Interviewer: The target is a YgiT-type zinc finger protein from a Planctomycetota bacterium, possibly just one domain of it: MPEELHSFSEEGPFKNCTICEKDLEHLGLYEVQKVYRDKEVIFETAICQACGEDLSKEMSRESLEAMKGFMLCNFKPTEEPDHCHFCGFPRALFENFTIIGACRELSLLLPMIIMCEKCSEDLQGQLSRKTRDVQGDFIRDHFPGVPADLDLSPAVGTLF

The starting design is an 88-residue minibinder: NDEFEEIREEIIEEIKEVLVELAEEEEENGEDEEEKDEEFNEVIREILNEKFYEDISDKMDSPFEIIEALKEVQEIYQELREFAKELL

Predicted structure:
């Protein structure tokens, strides 16, 4: 697990699902997400597949298809995680961005994914109000210090 | 699976043919290695994204399949990048 995908608050690898609090090592697939503003982590999650699927059931079908389409139509693989995987611009240009890890057993399944703020906003604009409310409720319920008006990553539950 | 492996091989061979043709053209133009490599990379990404979306997206019904698809795209990309570097 790259150090960049370590928990900022735990000062090491993520150990527990944000939602169910169970040990990630025993849960199979999970998604790590860290949201940066002004190059500082303001929000981080580790969500296991089961919890991610439960969260997705609260979202509209249209939004789930939009997330899938955005991911599959725009994904630009890289040798190193040094570009936004969706617009292709160099990571060094961004102070506001999200890194995403698709993980199993404390290891990455593919190199970590970078999504710049503009790409996150573009995806968010395709989501239904119902789905954006689900994302907002999740953030408010688990991270009460985070301002509700942030365009936080649409990837909460995106890989699940 | 056998269908996905066939698609994988077809995509790789198509992109390799394009890269070889491009390398021959670039020898005539005298571009430096960095410019050639960037152009190879752009061609790989463009074709892979187009083919991957057309050939794969309709077959995915679950979020787990999205992760596996992205992983496969990344692996195909790395294979093609290694090939392209042999053409520099």
């Amino acid at each position: 697990m790259p150090e960049e995908l370590h928990s900022f608050s735990e000062e090491g690898p993520f150990k527990n699902c944000t939602i169910c609090e169970k040990d990630l090592e025993h849960l199979g697939l999970y998604e790590v997400q860290k949201v940066y503003r002004d190059k500082e982590v303001i929000f981080e999650t580790a969500i296991c597949q089961a919890c991610g699927e439960d969260l997705s059931k609260e979202m509209s079908r249209e939004s789930l298809e939009a997330m899938k389409g955005f991911m599959l139509c725009n994904f630009k693989p890289t040798e190193e995680p040094d570009h936004c995987h969706f617009c292709g611009f160099p990571r060094a240009l961004f102070e506001n961005f999200t890194i995403i890890g698709a993980c199993r057993e404390l290891s990455l399944l593919l190199p970590m994914i970078i999504m710049c703020e503009k790409c996150s906003e573009d995806l968010q604009g395709q989501l239904s109000r119902k789905t954006r409310d689900v994302q907002g409720d999740f953030i408010r319920d688990h991270f009460p210090g985070v301002p509700a008006d942030l365009d936080l990553s649409p990837a909460v539950g995106t890989l699940f | 699976n056998d269908e996905f492996e066939e698609i994988r091989e077809e995509i790789i061979e198509e992109i390799k043919e394009v890269l070889v043709e491009l390398a021959e053209e670039e020898e005539e133009n005298g571009e430096d290695e960095e410019e050639k490599d960037e152009e190879f990379n752009e061609v790989i990404r463009e074709i892979l994204n187009e083919k991957f979306y057309e050939d794969i997206s309709d077959k995915m019904d679950s979020p787990f399949e999205i992760i596996e698809a992205l992983k496969e795209v990344q692996e195909i990309y790395q294979e093609l990048r290694e090939f392209a570097k042999e053409l520099l």

How does it sit?

Designer: Its second and third helices and their connecting loop lie against the target. The second helix hydrogen-bonds to the backbone of target C73, F75 and P77. The third lays hydrophobic side chains against target L29, F75, A102 and F160, and ends in salt bridges to target E79. All structures and binding outcomes here are computed, not measured.

Interviewer: Is there any binding benefit from R to T at position 45 with I to L at position 67?

Designer: Yes, a predicted benefit, and this variant becomes the current lead. In the second helix, residue 45 trades a hydrogen bond to the backbone of target P77 for contact with target K76. In the third, residue 67 moves from target A102, L159 and F160 toward E31. Binder N49 also gains a hydrogen bond to the backbone of target L72. Neither replacement can be credited alone.

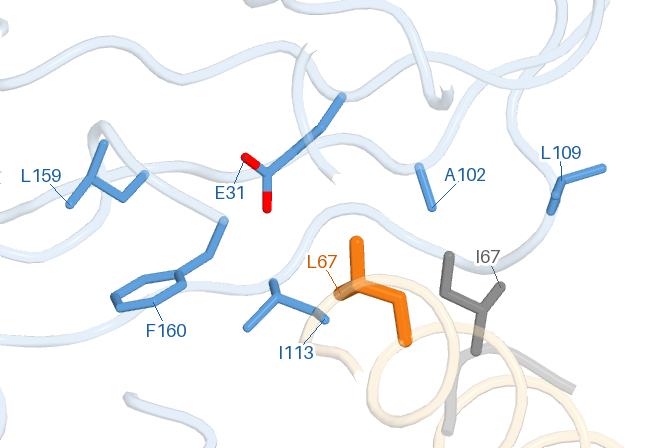
I to L at position 67, with the old side chain gray, the new one orange, and target residues including E31, A102 and F160 blue. Each close-up shows one of several predicted models, with close polar atoms joined by dashes; the description keeps to bonds found in a majority of the models.

Interviewer: If the current lead acquires K to A at position 71, which direction would binding move?

Designer: Upward, the predictions say, so it is carried forward. This third-helix lysine touches target L109, whereas alanine touches both L109 and L110. A small, helix-friendly side chain probably suits those leucines better than a long, charged one.

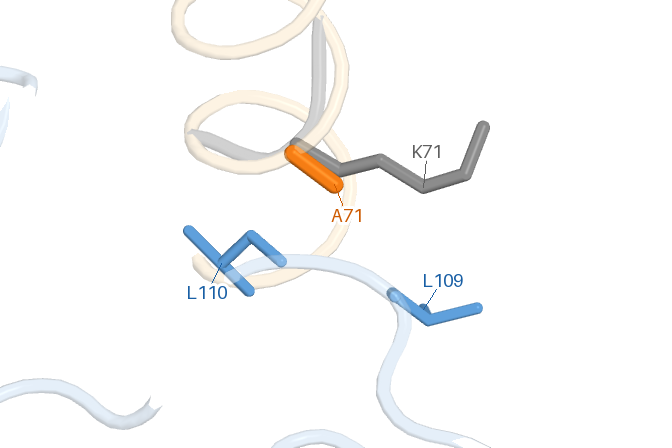
K to A at position 71, with target L109 and L110.

Interviewer: Which direction does binding move with Y to F at position 53?

Designer: Sharply downward in the model. From the second helix, tyrosine lies against target K68, G69, L72 and C73, while phenylalanine keeps only L72 and C73. Binder M60 and P63 lose contacts too. The missing hydroxyl may affect how the binder seats, though no hydrogen bond from it explains so large a drop.

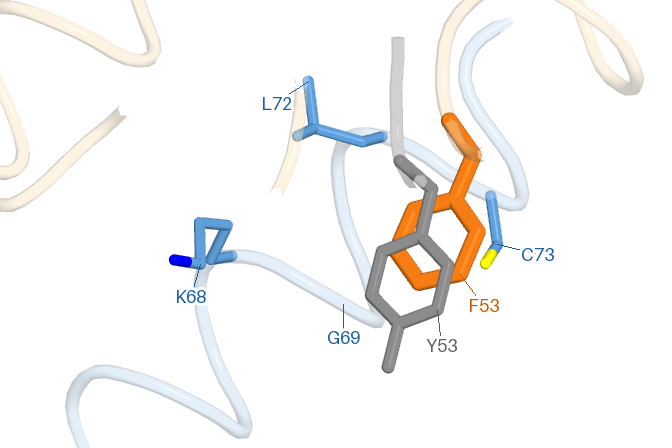
Y to F at position 53, with target K68, G69, L72 and C73.

Interviewer: Assuming a variant with Q to L at position 74 were built, would it beat the current lead?

Designer: Probably not; it is predicted to fall short. This third-helix glutamine rests against target P77, L110 and P111 and hydrogen-bonds to the backbone of T78. Leucine keeps the prolines but loses L110 and cannot form that bond, so the polar tip seems to matter.

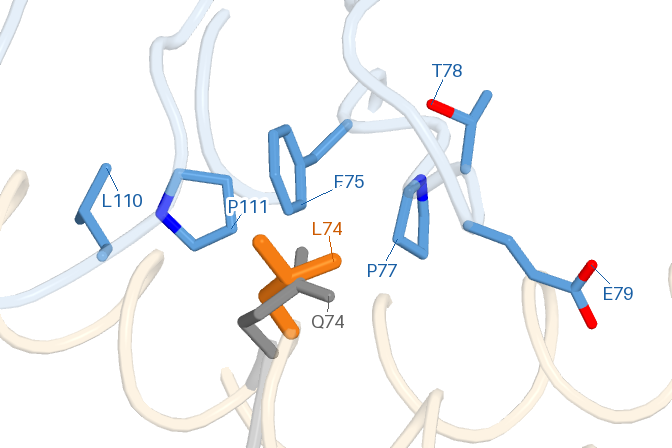
Q to L at position 74, with target P77, T78, L110 and P111.

Interviewer: Any benefit from L to H at position 70?

Designer: None; it is a large predicted liability. Leucine reaches from the third helix to target F75. With histidine, no reliable bound arrangement emerges, so there are no new contacts to read. A polar ring plausibly fits this oily spot poorly.

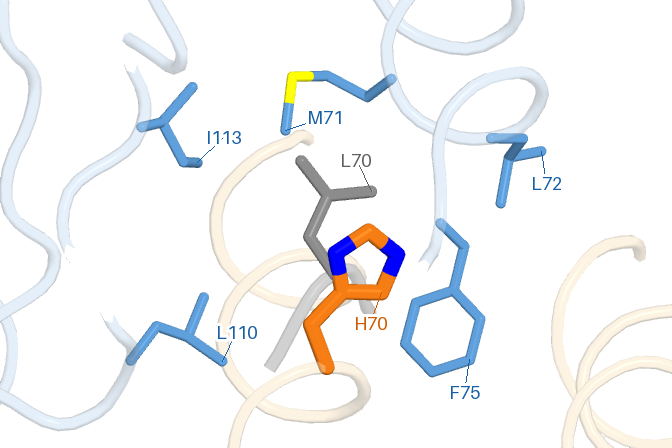
L to H at position 70, with target M71, L72, F75 and I113.

Interviewer: Suppose the current lead takes M to F at position 60. Where would binding go?

Designer: Far downward, by prediction. This loop methionine nestles against target K68 and L72. Phenylalanine retains the main-chain hydrogen bond to K68 but loses the side-chain packing, and binder P63 comes away from target M59 and M67. A new salt bridge from binder D61 to target K68 does not compensate. The rigid ring may be too awkward here.

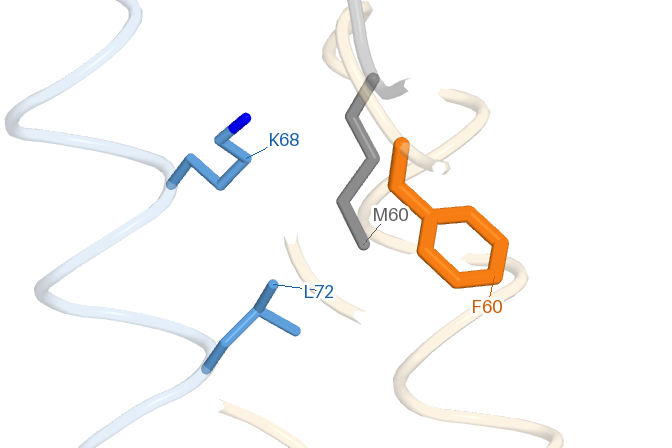
M to F at position 60, with target K68 and L72.

Interviewer: Which way does binding move with Y to H at position 77 and Q to D at position 78?

Designer: Nowhere; predicted binding stays about flat, and the current lead stands. Late in the third helix, histidine keeps the tyrosine's contact with target P77 but drops T78. Residue 78 has no lasting partner in either form. This edge of the interface appears tolerant.

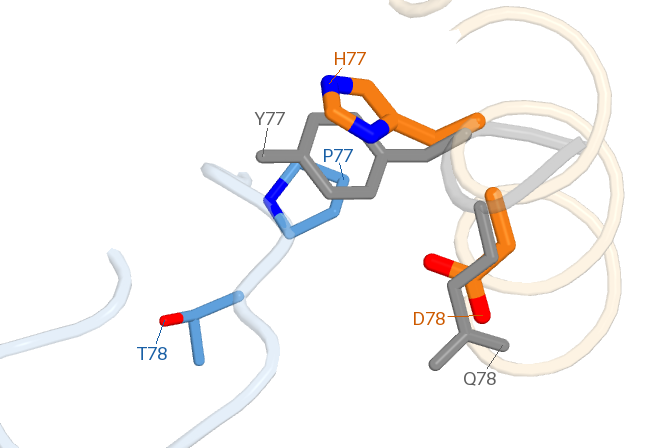
Y to H at position 77 and Q to D at position 78, with target P77 and T78.

Interviewer: Would a variant with P to A at position 63 and E to R at position 68 outdo the current lead?

Designer: Probably not; the model puts it behind. Early in the third helix, proline touches target S56, M59, M67 and F160. Alanine keeps only F160, adding a main-chain hydrogen bond to it. Residue 68 meets target L29 either way. The lost packing might matter, but the two replacements cannot be separated.

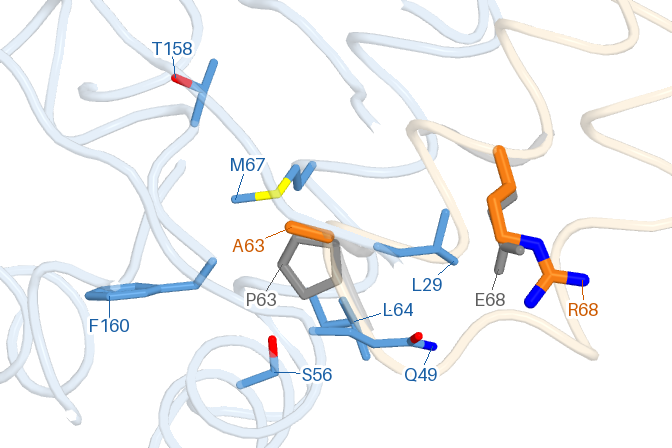
P to A at position 63 and E to R at position 68, with target L29, S56, M67 and F160.

Interviewer: Is anything gained from F to Y at position 52, F to D at position 64 and E to R at position 68?

Designer: Nothing; predicted binding falls steeply. In the third helix, binder F64 fills a broad site made of target L29, Y30, E31, C48, Q49, G52 and F160. Aspartate only grazes L29. Residue 68 loses L29, and residue 52, in the second helix, loses its faint contact with target L72. Swapping a well-packed ring for a charge is the likeliest cause, though it is not isolated.

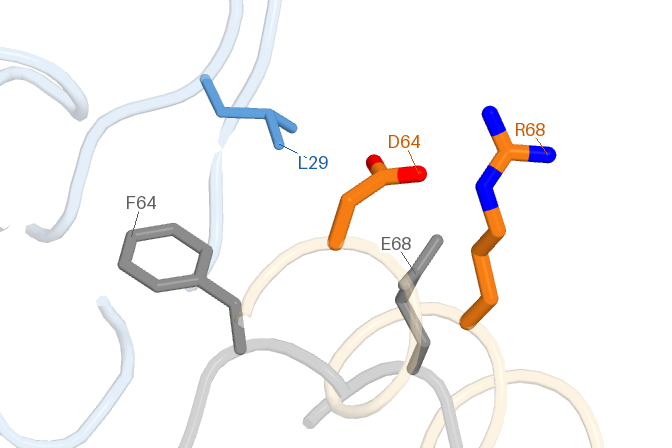
F to D at position 64 and E to R at position 68, with the old binder laid onto the new pose beside target L29.

Interviewer: If the current lead acquires S to K at position 57, F to Y at position 64 and L to A at position 70, where would binding head?

Designer: Far downward in the prediction, and the binder shifts. Residue 57, in the second helix, exchanges its main-chain hydrogen bond to target K68 for contact with L72. Tyrosine at 64 hydrogen-bonds to the backbone of target Q49 and keeps L29, but loses the rest of that site. Alanine at 70 hardly reaches target M71 and F75. Any of these could contribute.

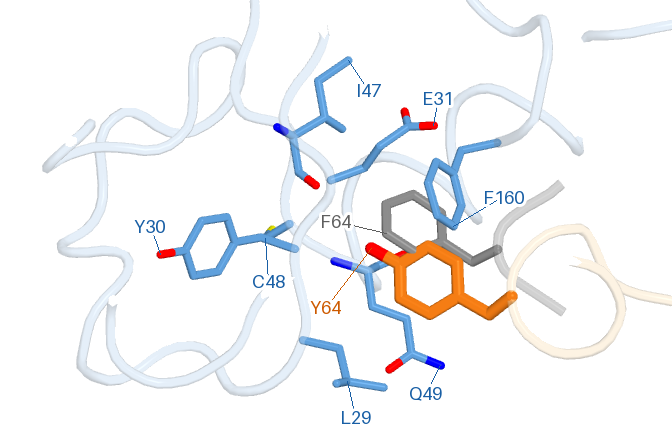
F to Y at position 64, with target L29, Y30, C48, Q49 and F160.

Interviewer: Which direction does binding take with S to I at position 62, I to T at position 66 and L to Y at position 67?

Designer: A large step down is predicted. Loop residue 62 loses its already faint contacts. In the third helix, threonine at 66 gives up target M67 and K68, keeps M71 and adds L159. Tyrosine at 67 leaves target E31 and spreads across L29, A102, L109, L159 and F160. But the binder shifts, and its T45 and N49 lose contacts. The larger ring may gain locally at the expense of the overall fit.

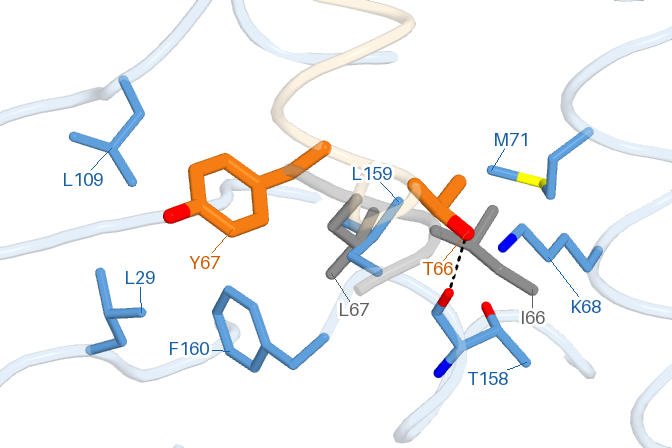
L to Y at position 67 and I to T at position 66, with target L29, K68, M71, L159 and F160.

Interviewer: Assuming a variant with F to S at position 64 were built, would it bind better than the current lead?

Designer: Probably not; it is predicted to fall far short. Serine touches and hydrogen-bonds to target Q49, leaving the rest of the phenylalanine's site empty. This replacement comes alone, so it supports the inference that the ring is an anchor for which a polar contact cannot substitute.

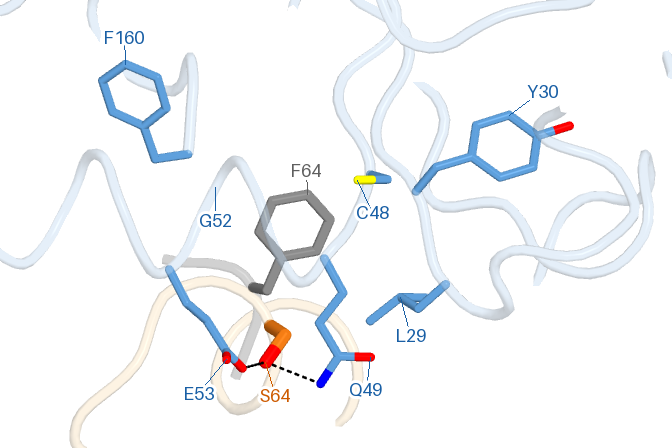
F to S at position 64, with target L29, Y30, C48, Q49 and G52.

Interviewer: Any benefit from M to L at position 60, D to E at position 61 and V to M at position 73?

Designer: Yes, a predicted benefit, making this the current lead. Leucine at 60 gives up packing against target K68 but preserves the main-chain bond to it and the contact with L72. Loop residue 61 still just brushes target S56 and L64. In the third helix, methionine at 73 reaches target P77 as well as F75. That reach may help, but the credit belongs to the set.

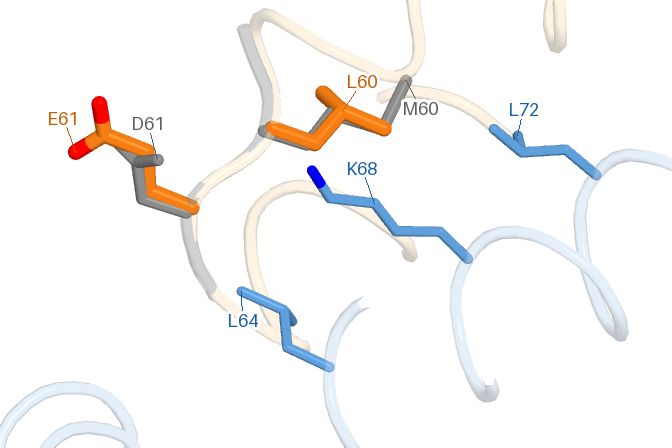
M to L at position 60 and D to E at position 61, with target L64, K68 and L72.

Interviewer: Suppose that lead takes L to Q at position 60. Which way would binding go?

Designer: Downward, the model suggests. Glutamine keeps the main-chain bond to target K68 but loses L72, and binder P63 slips off target M59 and M67. Phenylalanine shows the same losses, which suggests this position needs an aliphatic side chain that fits against L72.

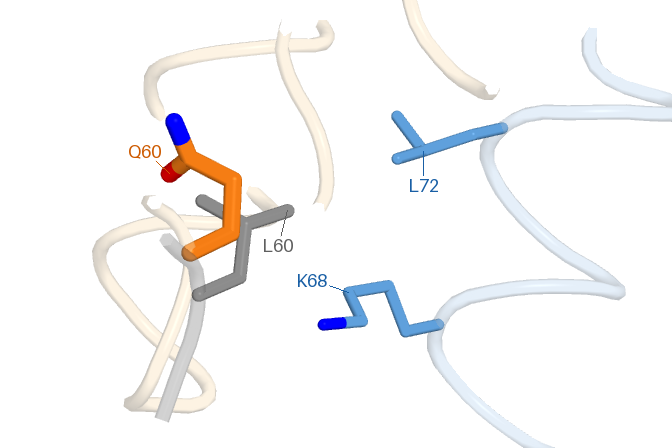
L to Q at position 60, with target K68 and L72.

Interviewer: Where does binding move with Y to F at position 53, P to G at position 63 and E to D at position 65?

Designer: Nowhere much in the prediction, so the current lead stays. Phenylalanine keeps target G69 and C73 but loses L72. Glycine only skims target S56 and F160, and third-helix residue 65 remains an acid near the like-charged target E53. The contacts don't explain why Y to F is tolerated here yet costly alone in the earlier lead. Evidently neither Y53 nor P63 is essential in every setting.

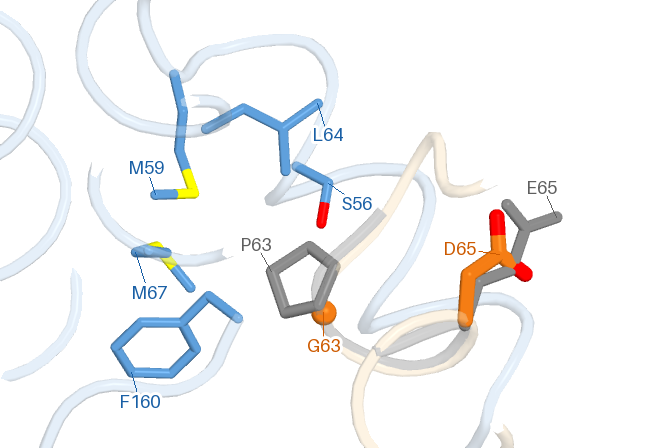
P to G at position 63 and E to D at position 65, with target S56, M59, M67 and F160.

Interviewer: Would a variant with V to A at position 43 beat the current lead?

Designer: Probably not; they are predicted to be even, and the lead is unchanged. This second-helix position makes no sustained contact with the target as either residue, which likely explains the tie.

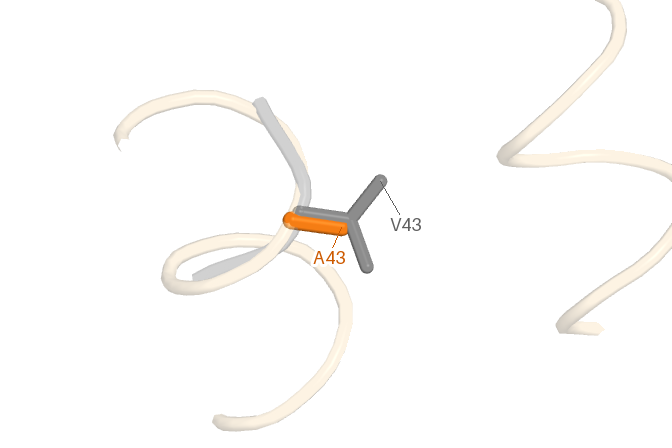
V to A at position 43, with no target residue close enough to be drawn.

Interviewer: Which design comes out best overall?

Designer: The one carrying T45, L60, E61, L67, A71 and M73. It is predicted to bind far better than the start, with a confidently modelled interface: NDEFEEIREEIIEEIKEVLVELAEEEEENGEDEEEKDEEFNEVITEILNEKFYEDISDKLESPFEILEALAEMQEIYQELREFAKELL

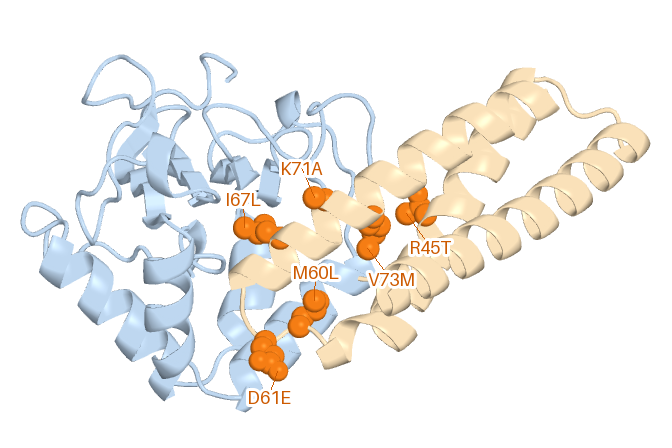
The whole final complex, with the target pale blue, the binder pale orange, and side chains that differ from the start as orange spheres.

Interviewer: What does this target want from a binder?

Designer: The predictions favor a close-fitting hydrophobic face: phenylalanine at binder position 64 between target L29 and C48, leucine at 70 against target F75, leucine or methionine at 60 against target L72, and a small alanine at 71 beside target L109 and L110. Around it, binder N49, S57 and Q74 hydrogen-bond to the target's backbone. Tyrosine at 53 and proline at 63 are the safer choices, depending on context, while T45, L67 and M73 have support only in combination. Positions 43, 77 and 78 look forgiving.

The predictions argue against small or polar side chains at 64, histidine at 70, phenylalanine or glutamine at 60, and giving up the hydrogen bond at 74 for a greasier side chain.